# Nanobody swaps against Enterococcus Hfq

A lysine projected from a loop at one edge of this site, offering both a positive charge and a long aliphatic stalk. Beside it lay a patch of strands carrying leucines, threonines and another lysine. The target was the RNA chaperone Hfq from Enterococcus, and the binder was a 120-residue nanobody. Every structure and binding outcome here came from prediction, with nothing measured.

Target sequence: MENRTTERQKAFRPKRPVKRMPNQRELLERKKGQLVKVAFLDGKMVTGTLLEIGKYECLLAVKEKEQPVIVYKHAIKYLY

Starting nanobody: QVQLQESGGGLVQPGGSLRLSCAASGSGSIFDSMGWYRQDPGKGRELVALITFLGQTAYAGSVKGRFTISRDNAKNTVYLEMSSLKPEDTAVYYCNAAVQVSVDLLGSFWGQGTQVTVSS

Structure prediction before any mutation:
């Protein structure tokens, strides 16, 4: 009688579960299209949808603003 | 509990059209953004199109001019009109919806995926 053993799960071996840590560019690219919180160096925070990622800036759609906000990457303390 | 239900996928010939729909249930709030991602086997998900609460849109370069995203906020539903379909558009398409749940908490929800296959 076939059991739900580790044999079938081992045939579906999980992908490298301990991956190298993604770099800053990879982490930001994964956030494209998603709702994020951006913390600025001056202590302010903004929540918005990450529309586009440029070389030096991002476009952030902030609730109730008609136009996207240009956010310069060098002003960002962290983002999540 | 938020649940997203996709529909509209299927098999279509090159040059054909499909309309994907994704209805969200279990939330009384209108989402800050809704969108579509797609995934080829063995690759990560890539953004196809998104639309914000105010109707601002963004598209992947490969679909711009062929795909149109829209939403009906009253129905918590997002649509993707796909035209001039190419074999390269073959993928599993996932609906995504995101909302700020509270000052400190963001919510992001995913559908189960719907297969789109473009082949002769």
């Amino acid at each position: 009688m076939e059991n739900r053993t580790t044999e079938r799960q081992k045939a579906f071996r999980p992908k490298r579960p301990v991956k190298r840590m993604p770099n800053q560019r990879e982490l930001l690219e994964r956030k494209k299209g998603q709702l994020v919180k951006v913390a600025f160096l001056d202590g302010k925070m903004v929540t918005g949808t990450l529309l586009e990622i440029g070389k030096y800036e991002c476009l952030l759609a902030v609730k109730e603003k008609e136009q996207p906000v240009i956010v310069y990457k060098h002003a960002i303390k962290y983002l999540y | 509990q938020v649940q997203l239900q996709e529909s509209g996928g299927g098999l279509v010939q090159p040059g054909g059209s499909l309309r994907l729909s994704c209805a969200a249930s279990g939330s009384g709030s209108i989402f800050d953004s809704m969108g579509w991602y797609r995934q080829d086997p063995g690759k990560g998900r890539e953004l196809v199109a998104l639309i914000t609460f105010l109707g601002q849109t963004a598209y992947a370069g490969s679909v711009k001019g062929r795909f149109t995203i829209s939403r009906d906020n009253a129905k918590n539903t997002v649509y993707l009109e796909m035209s001039s379909l190419k074999p390269e558009d073959t993928a599993v398409y996932y609906c995504n919806a995101a909302v700020q749940v509270s000052v400190d908490l963001l919510g992001s929800f995913w559908g189960q995926g719907t297969q789109v296959t473009v082949s002769s």

Numbering runs sequentially along each chain and follows no antibody scheme. In the starting model, CDR1 met the loop lysine, Lys63 of Hfq, while CDR2 reached the rest of that loop and CDR3 lay along the target's strand from Leu35 to Lys37. Each mutant was made from, and compared with, the best design so far, called the parent.

## 1. D32R, L54E, Y59W and V103F

The mutant combining D32R, L54E, Y59W and V103F was predicted to be a worse binder. It gave no reliable pose. In the parent, CDR1's Asp32 formed a salt bridge with Hfq's Lys63, and CDR2's Leu54 rested against Hfq's Glu64. The swaps could have put like charges together at both places, although the two new aromatic residues may also have contributed.

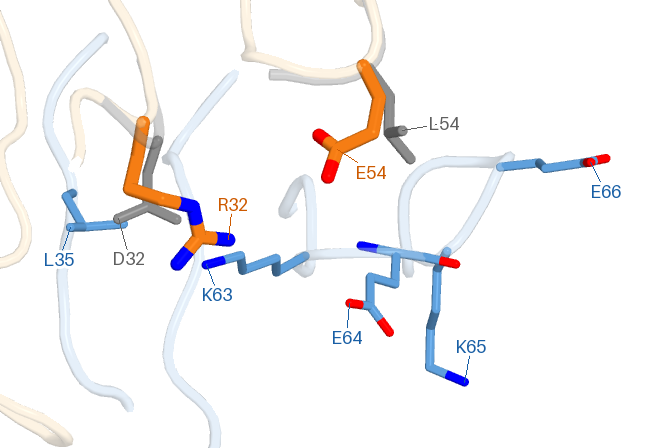
D32R and L54E laid onto the parent's pose near Leu35 and Lys63 to Glu66, with old side chains gray, new ones orange and target residues blue. These views use one predicted model apiece and draw its polar contacts as dashes; the description keeps to bonds found in a majority of the models.

## 2. V103I

Binding was modelled for V103I, which neither helped nor hurt. This CDR3 position hydrogen-bonded to Hfq's Lys37 through its own backbone before and after the swap, so an extra side-chain carbon probably had little to act on.

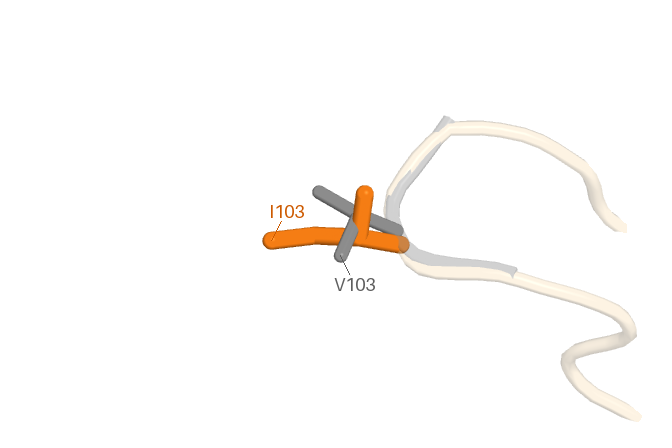
V103I, with no target residue near enough to draw.

## 3. D32E

D32E was evaluated for its effect on binding, and the prediction was neutral. Glutamate kept the contact with the target's Leu35 and lay against Lys63, but no longer formed the salt bridge. Packing may have compensated, or that bridge may have been worth little. Asp32 stayed.

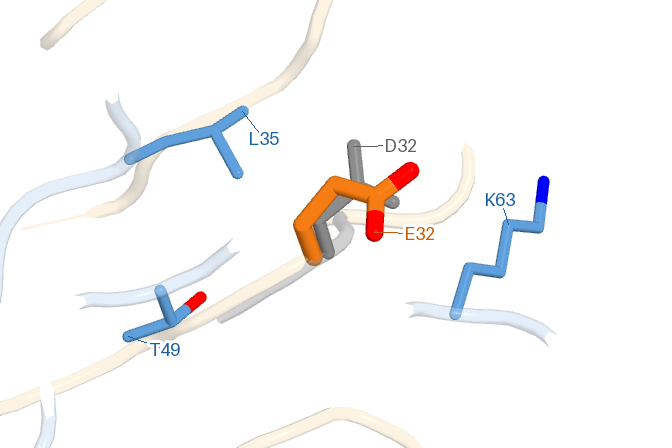
D32E beside target Leu35, Thr49 and Lys63.

## 4. V99F

V99F probably made a worse binder, according to the prediction. Val99 in CDR3 had only grazed Hfq's Leu35, and with phenylalanine the complex could not be modelled confidently. So slight a contact did not explain the loss; the ring may have disturbed CDR3 itself.

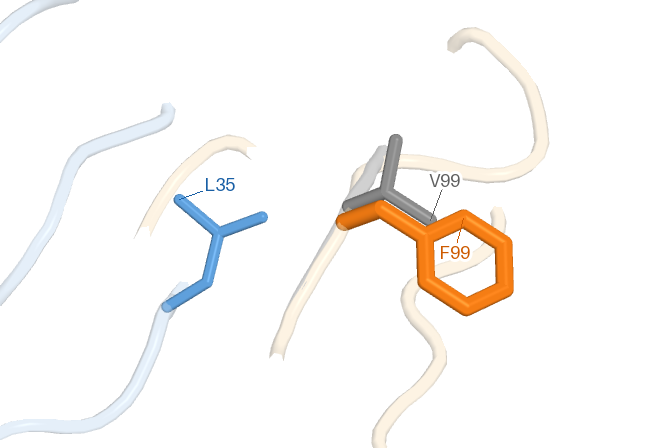
V99F near target Leu35.

## 5. A58L

When binding was computed for A58L, the swap helped greatly. Ala58 in CDR2 had hardly reached the target's Leu51 and Glu52, whereas leucine packed against the target's Lys32, whose stalk can suit a nonpolar side chain.

Elsewhere, the binder's Ile30 gained a backbone hydrogen bond to Lys63, and its Thr52 met Hfq's Ala61. Framework Tyr37 lost its bonds to the backbone of Hfq's Lys32 and Gly33, and framework Leu47 left Lys32. The nanobody seemed to have settled toward the Lys63 loop. This mutant became the parent.

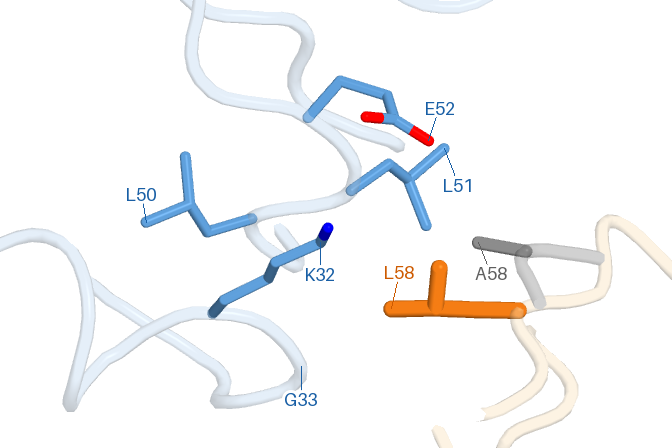
A58L among target Lys32, Gly33, Leu50, Leu51 and Glu52.

## 6. L106F

For L106F, the computed call on binding was strongly unfavorable. Like leucine, phenylalanine at this CDR3 position covered Hfq's Leu35, Val36 and Lys37. It also reached Thr47, and the binder's Asp104 gained a salt bridge to Lys37. However, the binder's Ala98 came off Leu35 and its Leu54 came off Lys65, suggesting that the bulkier ring displaced other parts of the interface.

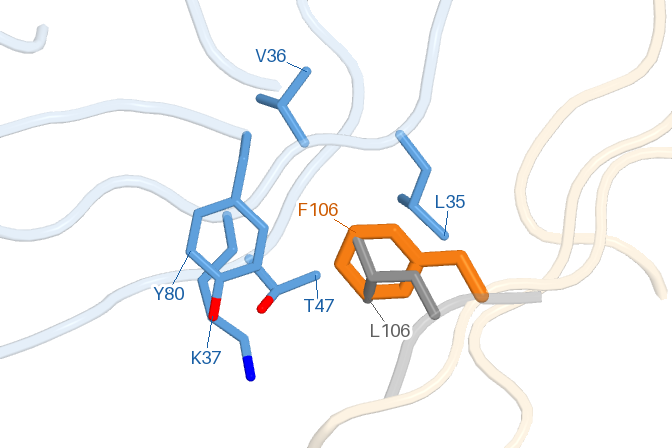
L106F beside target Leu35, Val36, Lys37, Thr47 and Tyr80.

## 7. L54N

L54N gave what was predicted to be a better binder. Leucine had leaned on the target's charged Glu64, Lys65 and Glu66. Asparagine instead hydrogen-bonded to the target backbone at Val62, Lys63 and Lys65, and a small amide plausibly suited this exposed main chain better than a hydrocarbon did. Nearby, the binder's Gln56 gained packing against Hfq's Leu51 and Pro68. The swap was carried forward.

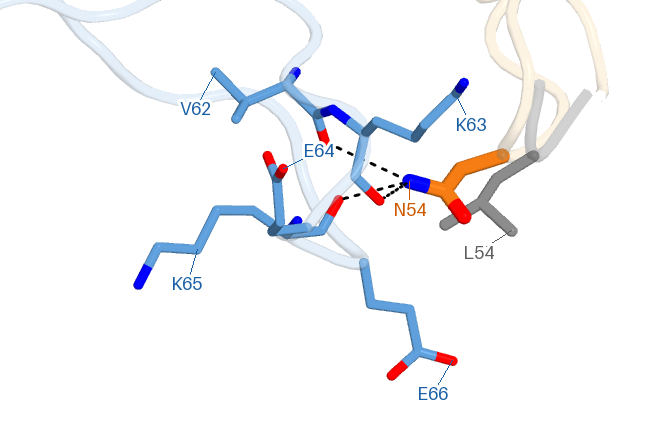
L54N against the target loop from Val62 to Glu66.

## 8. F31Q, N54E, L58A and D104W

Binding was modelled for F31Q, N54E, L58A and D104W together, and the set hurt badly. Glu54 lost asparagine's backbone bonds, and Ala58 traded Hfq's Lys32 for Leu51. Positions 31 and 104 had little target contact before or after.

The binder's Ile30 and Phe53 left Lys63 and its Thr52 left Ala61, while framework contacts with Lys32 returned. Undoing both earlier gains was a likely cause, though no swap was isolated.

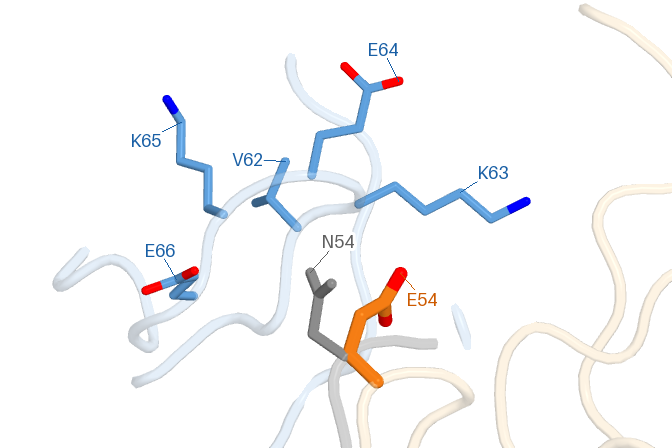
N54E beside target Val62 to Glu66.

## 9. T52F

T52F was assessed for binding, and the prediction was strongly unfavorable. The parent's Thr52 in CDR2 fitted against Hfq's Thr49 and Ala61, but the mutant had no dependable pose. A small residue seated close to the strands probably left no room for a phenyl ring.

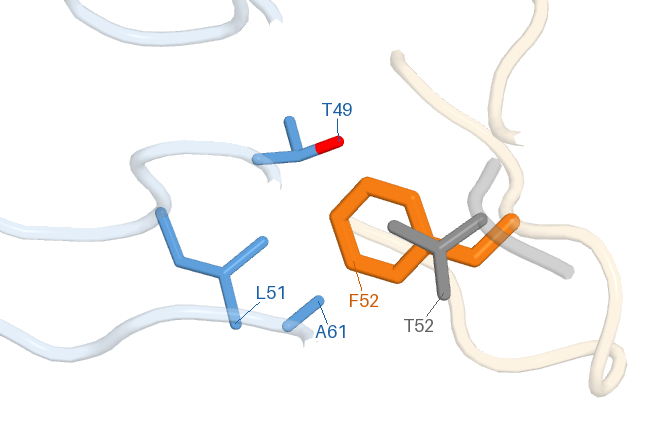
T52F near target Thr49, Leu51 and Ala61.

## 10. F31L

F31L was probably a neutral change for predicted binding. Phe31 in CDR1 only brushed Hfq's Lys63, and leucine made no consistent target contact, so the ring apparently added little. The parent was retained.

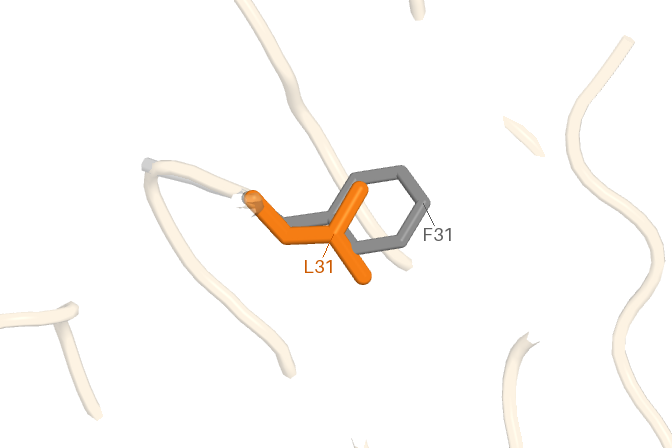
F31L, with no target residue within drawing range.

## 11. L50W

Binding was computed for L50W, which did severe harm. The binder's Leu50 in CDR2 had lain on the target's Gly33 and Thr49, and tryptophan left the docking uncertain. Because glycine lets a partner approach the main chain closely, the much larger indole may have held the two surfaces apart.

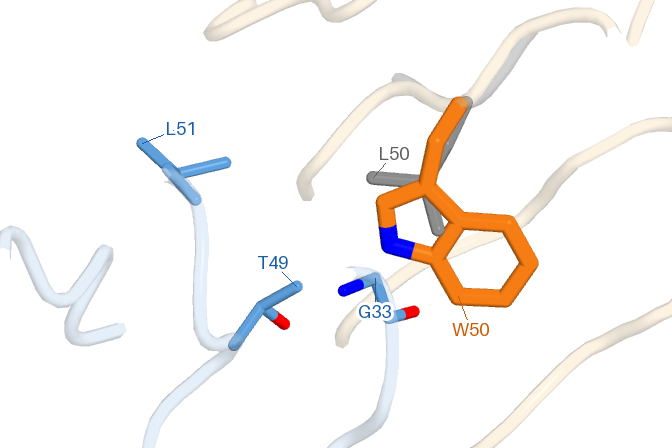
L50W laid onto the parent's pose by target Gly33, Thr49 and Leu51.

## 12. I30P, F53L, Q56R and D104V

The call on I30P, F53L, Q56R and D104V together was strongly unfavorable for predicted binding. No credible pose emerged. In the parent, Ile30 and Phe53 both engaged Hfq's Lys63, Gln56 bonded to the backbone of Hfq's Glu66, and Asp104 was peripheral. Proline restricts the main chain, and arginine adds length and charge, so several swaps could have been responsible.

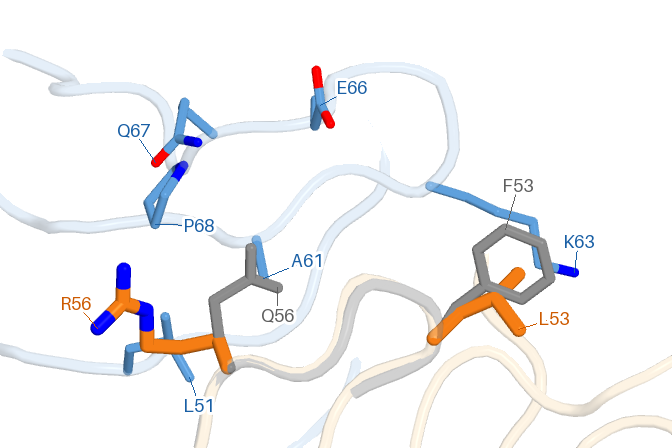
Q56R and F53L laid onto the parent's pose near target Leu51, Ala61, Lys63 and Glu66 to Pro68.

## 13. V103E

V103E was predicted to bind about as well as the parent. Its backbone bond to Hfq's Lys37 persisted, and the new carboxylate formed no salt bridge. As with isoleucine, the side chain seemed to matter little, and valine stayed.

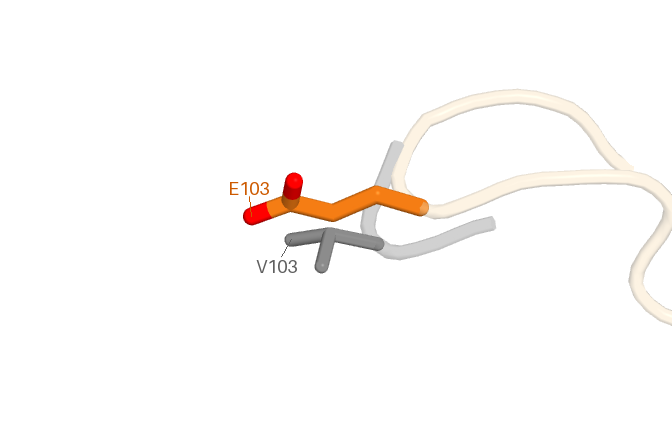
V103E, with no target residue close enough to show.

## 14. L58Y

When L58Y was modelled, it hurt binding greatly. Tyrosine still touched Hfq's Lys32 and added packing and a hydrogen bond with Hfq's Glu52. Yet the binder's Thr52 lost Thr49 and Ala61, and its Ile30 lost Lys63, while framework Tyr37 and Leu47 regained contacts around the target's Lys32 to Gln34. This resembled the arrangement with alanine, suggesting that leucine's value lay in how it seated the whole nanobody.

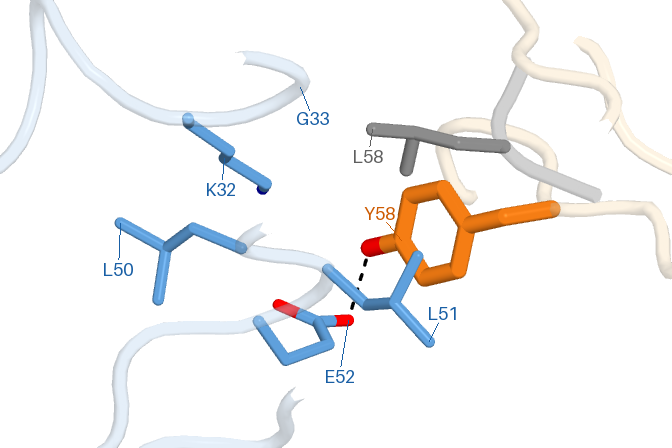
L58Y among target Lys32, Gly33, Leu50, Leu51 and Glu52.

## 15. I30D, F53Y, Q100D and L106I

I30D, F53Y, Q100D and L106I were evaluated together, and the binding prediction was favorable. Asp30 and Tyr53 preserved their predecessors' contacts with Hfq's Lys63, and Ile106 still covered Leu35 to Lys37.

The clearest change was in CDR3. Gln100 had simply rested on the target's Thr47, whereas Asp100 also hydrogen-bonded to it and formed a salt bridge with Lys37. The binder's Ser102 gained a backbone bond to Lys37 too. Charge pairing was a plausible explanation, but no swap was tested alone, and all four entered the parent.

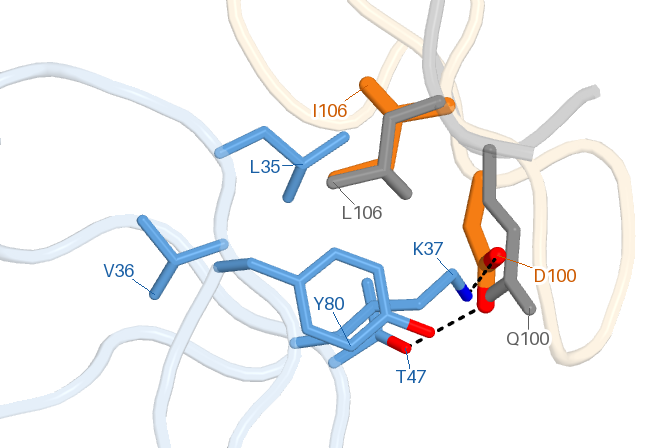
L106I and Q100D beside target Leu35, Val36, Lys37, Thr47 and Tyr80.

## 16. S102G

S102G was probably neutral, judging by the computed binding. Glycine did not maintain the backbone hydrogen bond from this CDR3 position to Hfq's Lys37. The bond may have been dispensable because other CDR3 residues already held that lysine. Serine was kept.

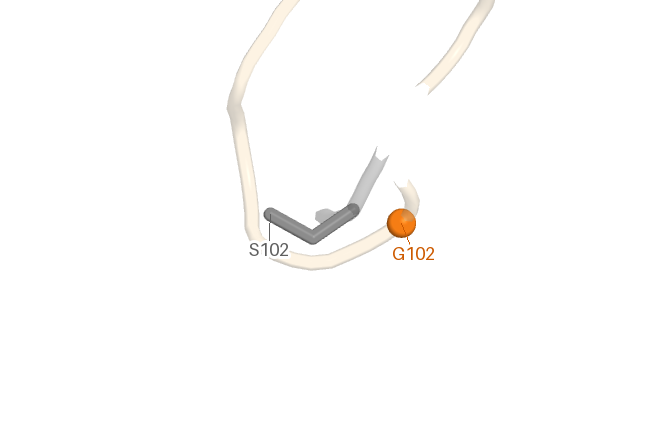
S102G, with no target residue near enough to appear.

## 17. D30E, Y53R, D100E and D104G

Binding was predicted for D30E, Y53R, D100E and D104G as a set, and it suffered heavily. Arg53 brought a positive charge close to Hfq's Lys63, and the binder's Glu30 and Asp32 both lost contact with that lysine. Glu100 kept its hold on Thr47 but lost the salt bridge to Lys37. Gly104 gained a backbone bond to Lys37 as Ser102 lost its own. Weaker pairing at both target lysines probably mattered, though the individual costs were unresolved.

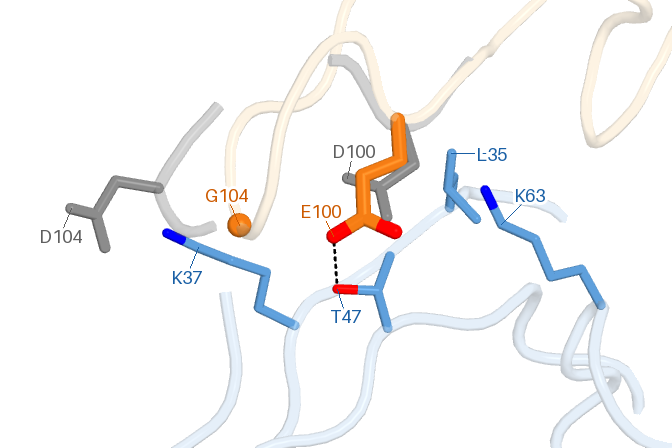
D100E and D104G, with the parent laid onto the new pose, near target Leu35, Lys37, Thr47 and Lys63.

## 18. S33R, L58E, S102H and I106V

For S33R, L58E, S102H and I106V combined, the modelled effect on binding was strongly unfavorable. The mutant could not be placed with confidence. It put a long cation where CDR1's Ser33 had skimmed Hfq's Thr49, replaced the leucine on Hfq's Lys32 with an acid, enlarged Ser102 and shortened the side chain covering Leu35 to Lys37. Any of these could have contributed.

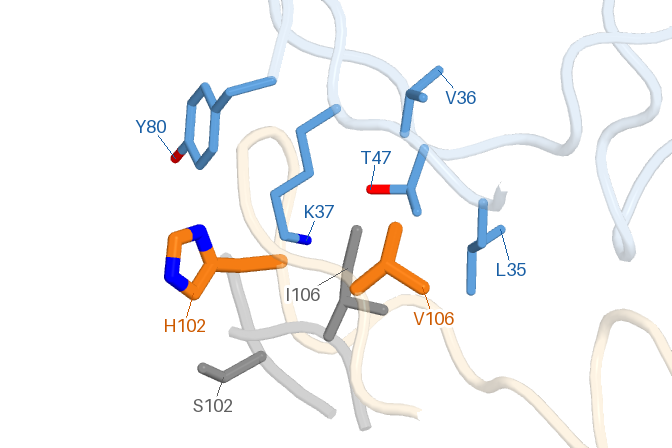
I106V and S102H laid onto the parent's pose by target Leu35, Val36, Lys37, Thr47 and Tyr80.

## 19. D104E

D104E probably left predicted binding unchanged. Both acids sat at the fringe of the interface, only just reaching Hfq's Lys37 and Tyr80, and the extra length brought no new interaction. Aspartate stayed.

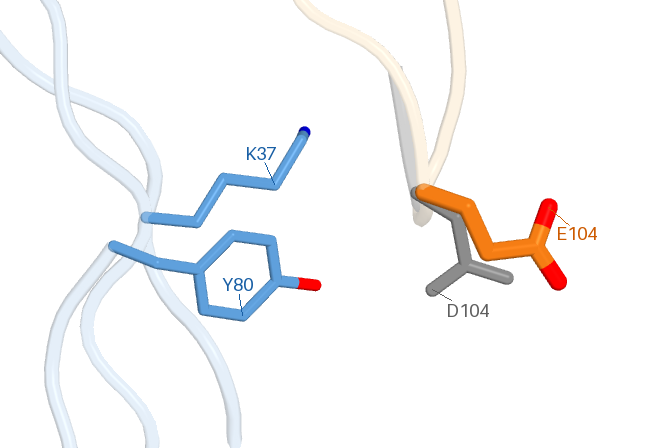
D104E near target Lys37 and Tyr80.

## What this target favored

The best design was mutant 15, carrying I30D, F53Y, L54N, A58L, Q100D and L106I. It had a confidently modelled interface and was predicted to bind far better than the starting nanobody.

Final nanobody: QVQLQESGGGLVQPGGSLRLSCAASGSGSDFDSMGWYRQDPGKGRELVALITYNGQTLYAGSVKGRFTISRDNAKNTVYLEMSSLKPEDTAVYYCNAAVDVSVDLIGSFWGQGTQVTVSS

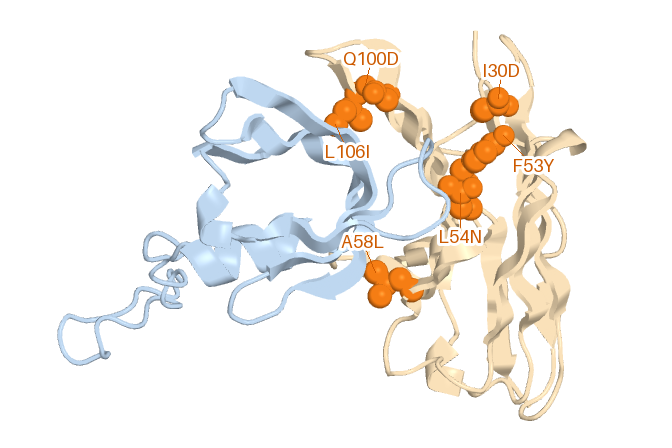
The final complex, with Hfq pale blue, the nanobody pale orange and side chains that differ from the start as orange spheres.

The predictions favored a binder that engaged both Lys63 and Lys37 of Hfq. Around Lys63, the best design used the backbone of Asp30, the charge of Asp32 and the ring of Tyr53. At Lys37 it used the short acid Asp100, which also bonded to the target's Thr47. The choices at 30, 53 and 100 were supported only as part of a group.

The firmest evidence was in CDR2, where the predictions favored asparagine at 54 for the target loop's backbone and leucine at 58 against Hfq's Lys32. The binder's Gln56 added a bond to the loop, while compact Leu50 and Thr52, with an aliphatic residue at 106, covered the strands. Binder positions 31, 102, 103 and 104 tolerated the single swaps tried.

The models argued against aromatic bulk at binder positions 50, 52, 58, 99 and 106 and, less directly, against positive charge beside Lys63. They did not favor a new contact that came at the cost of the fit elsewhere.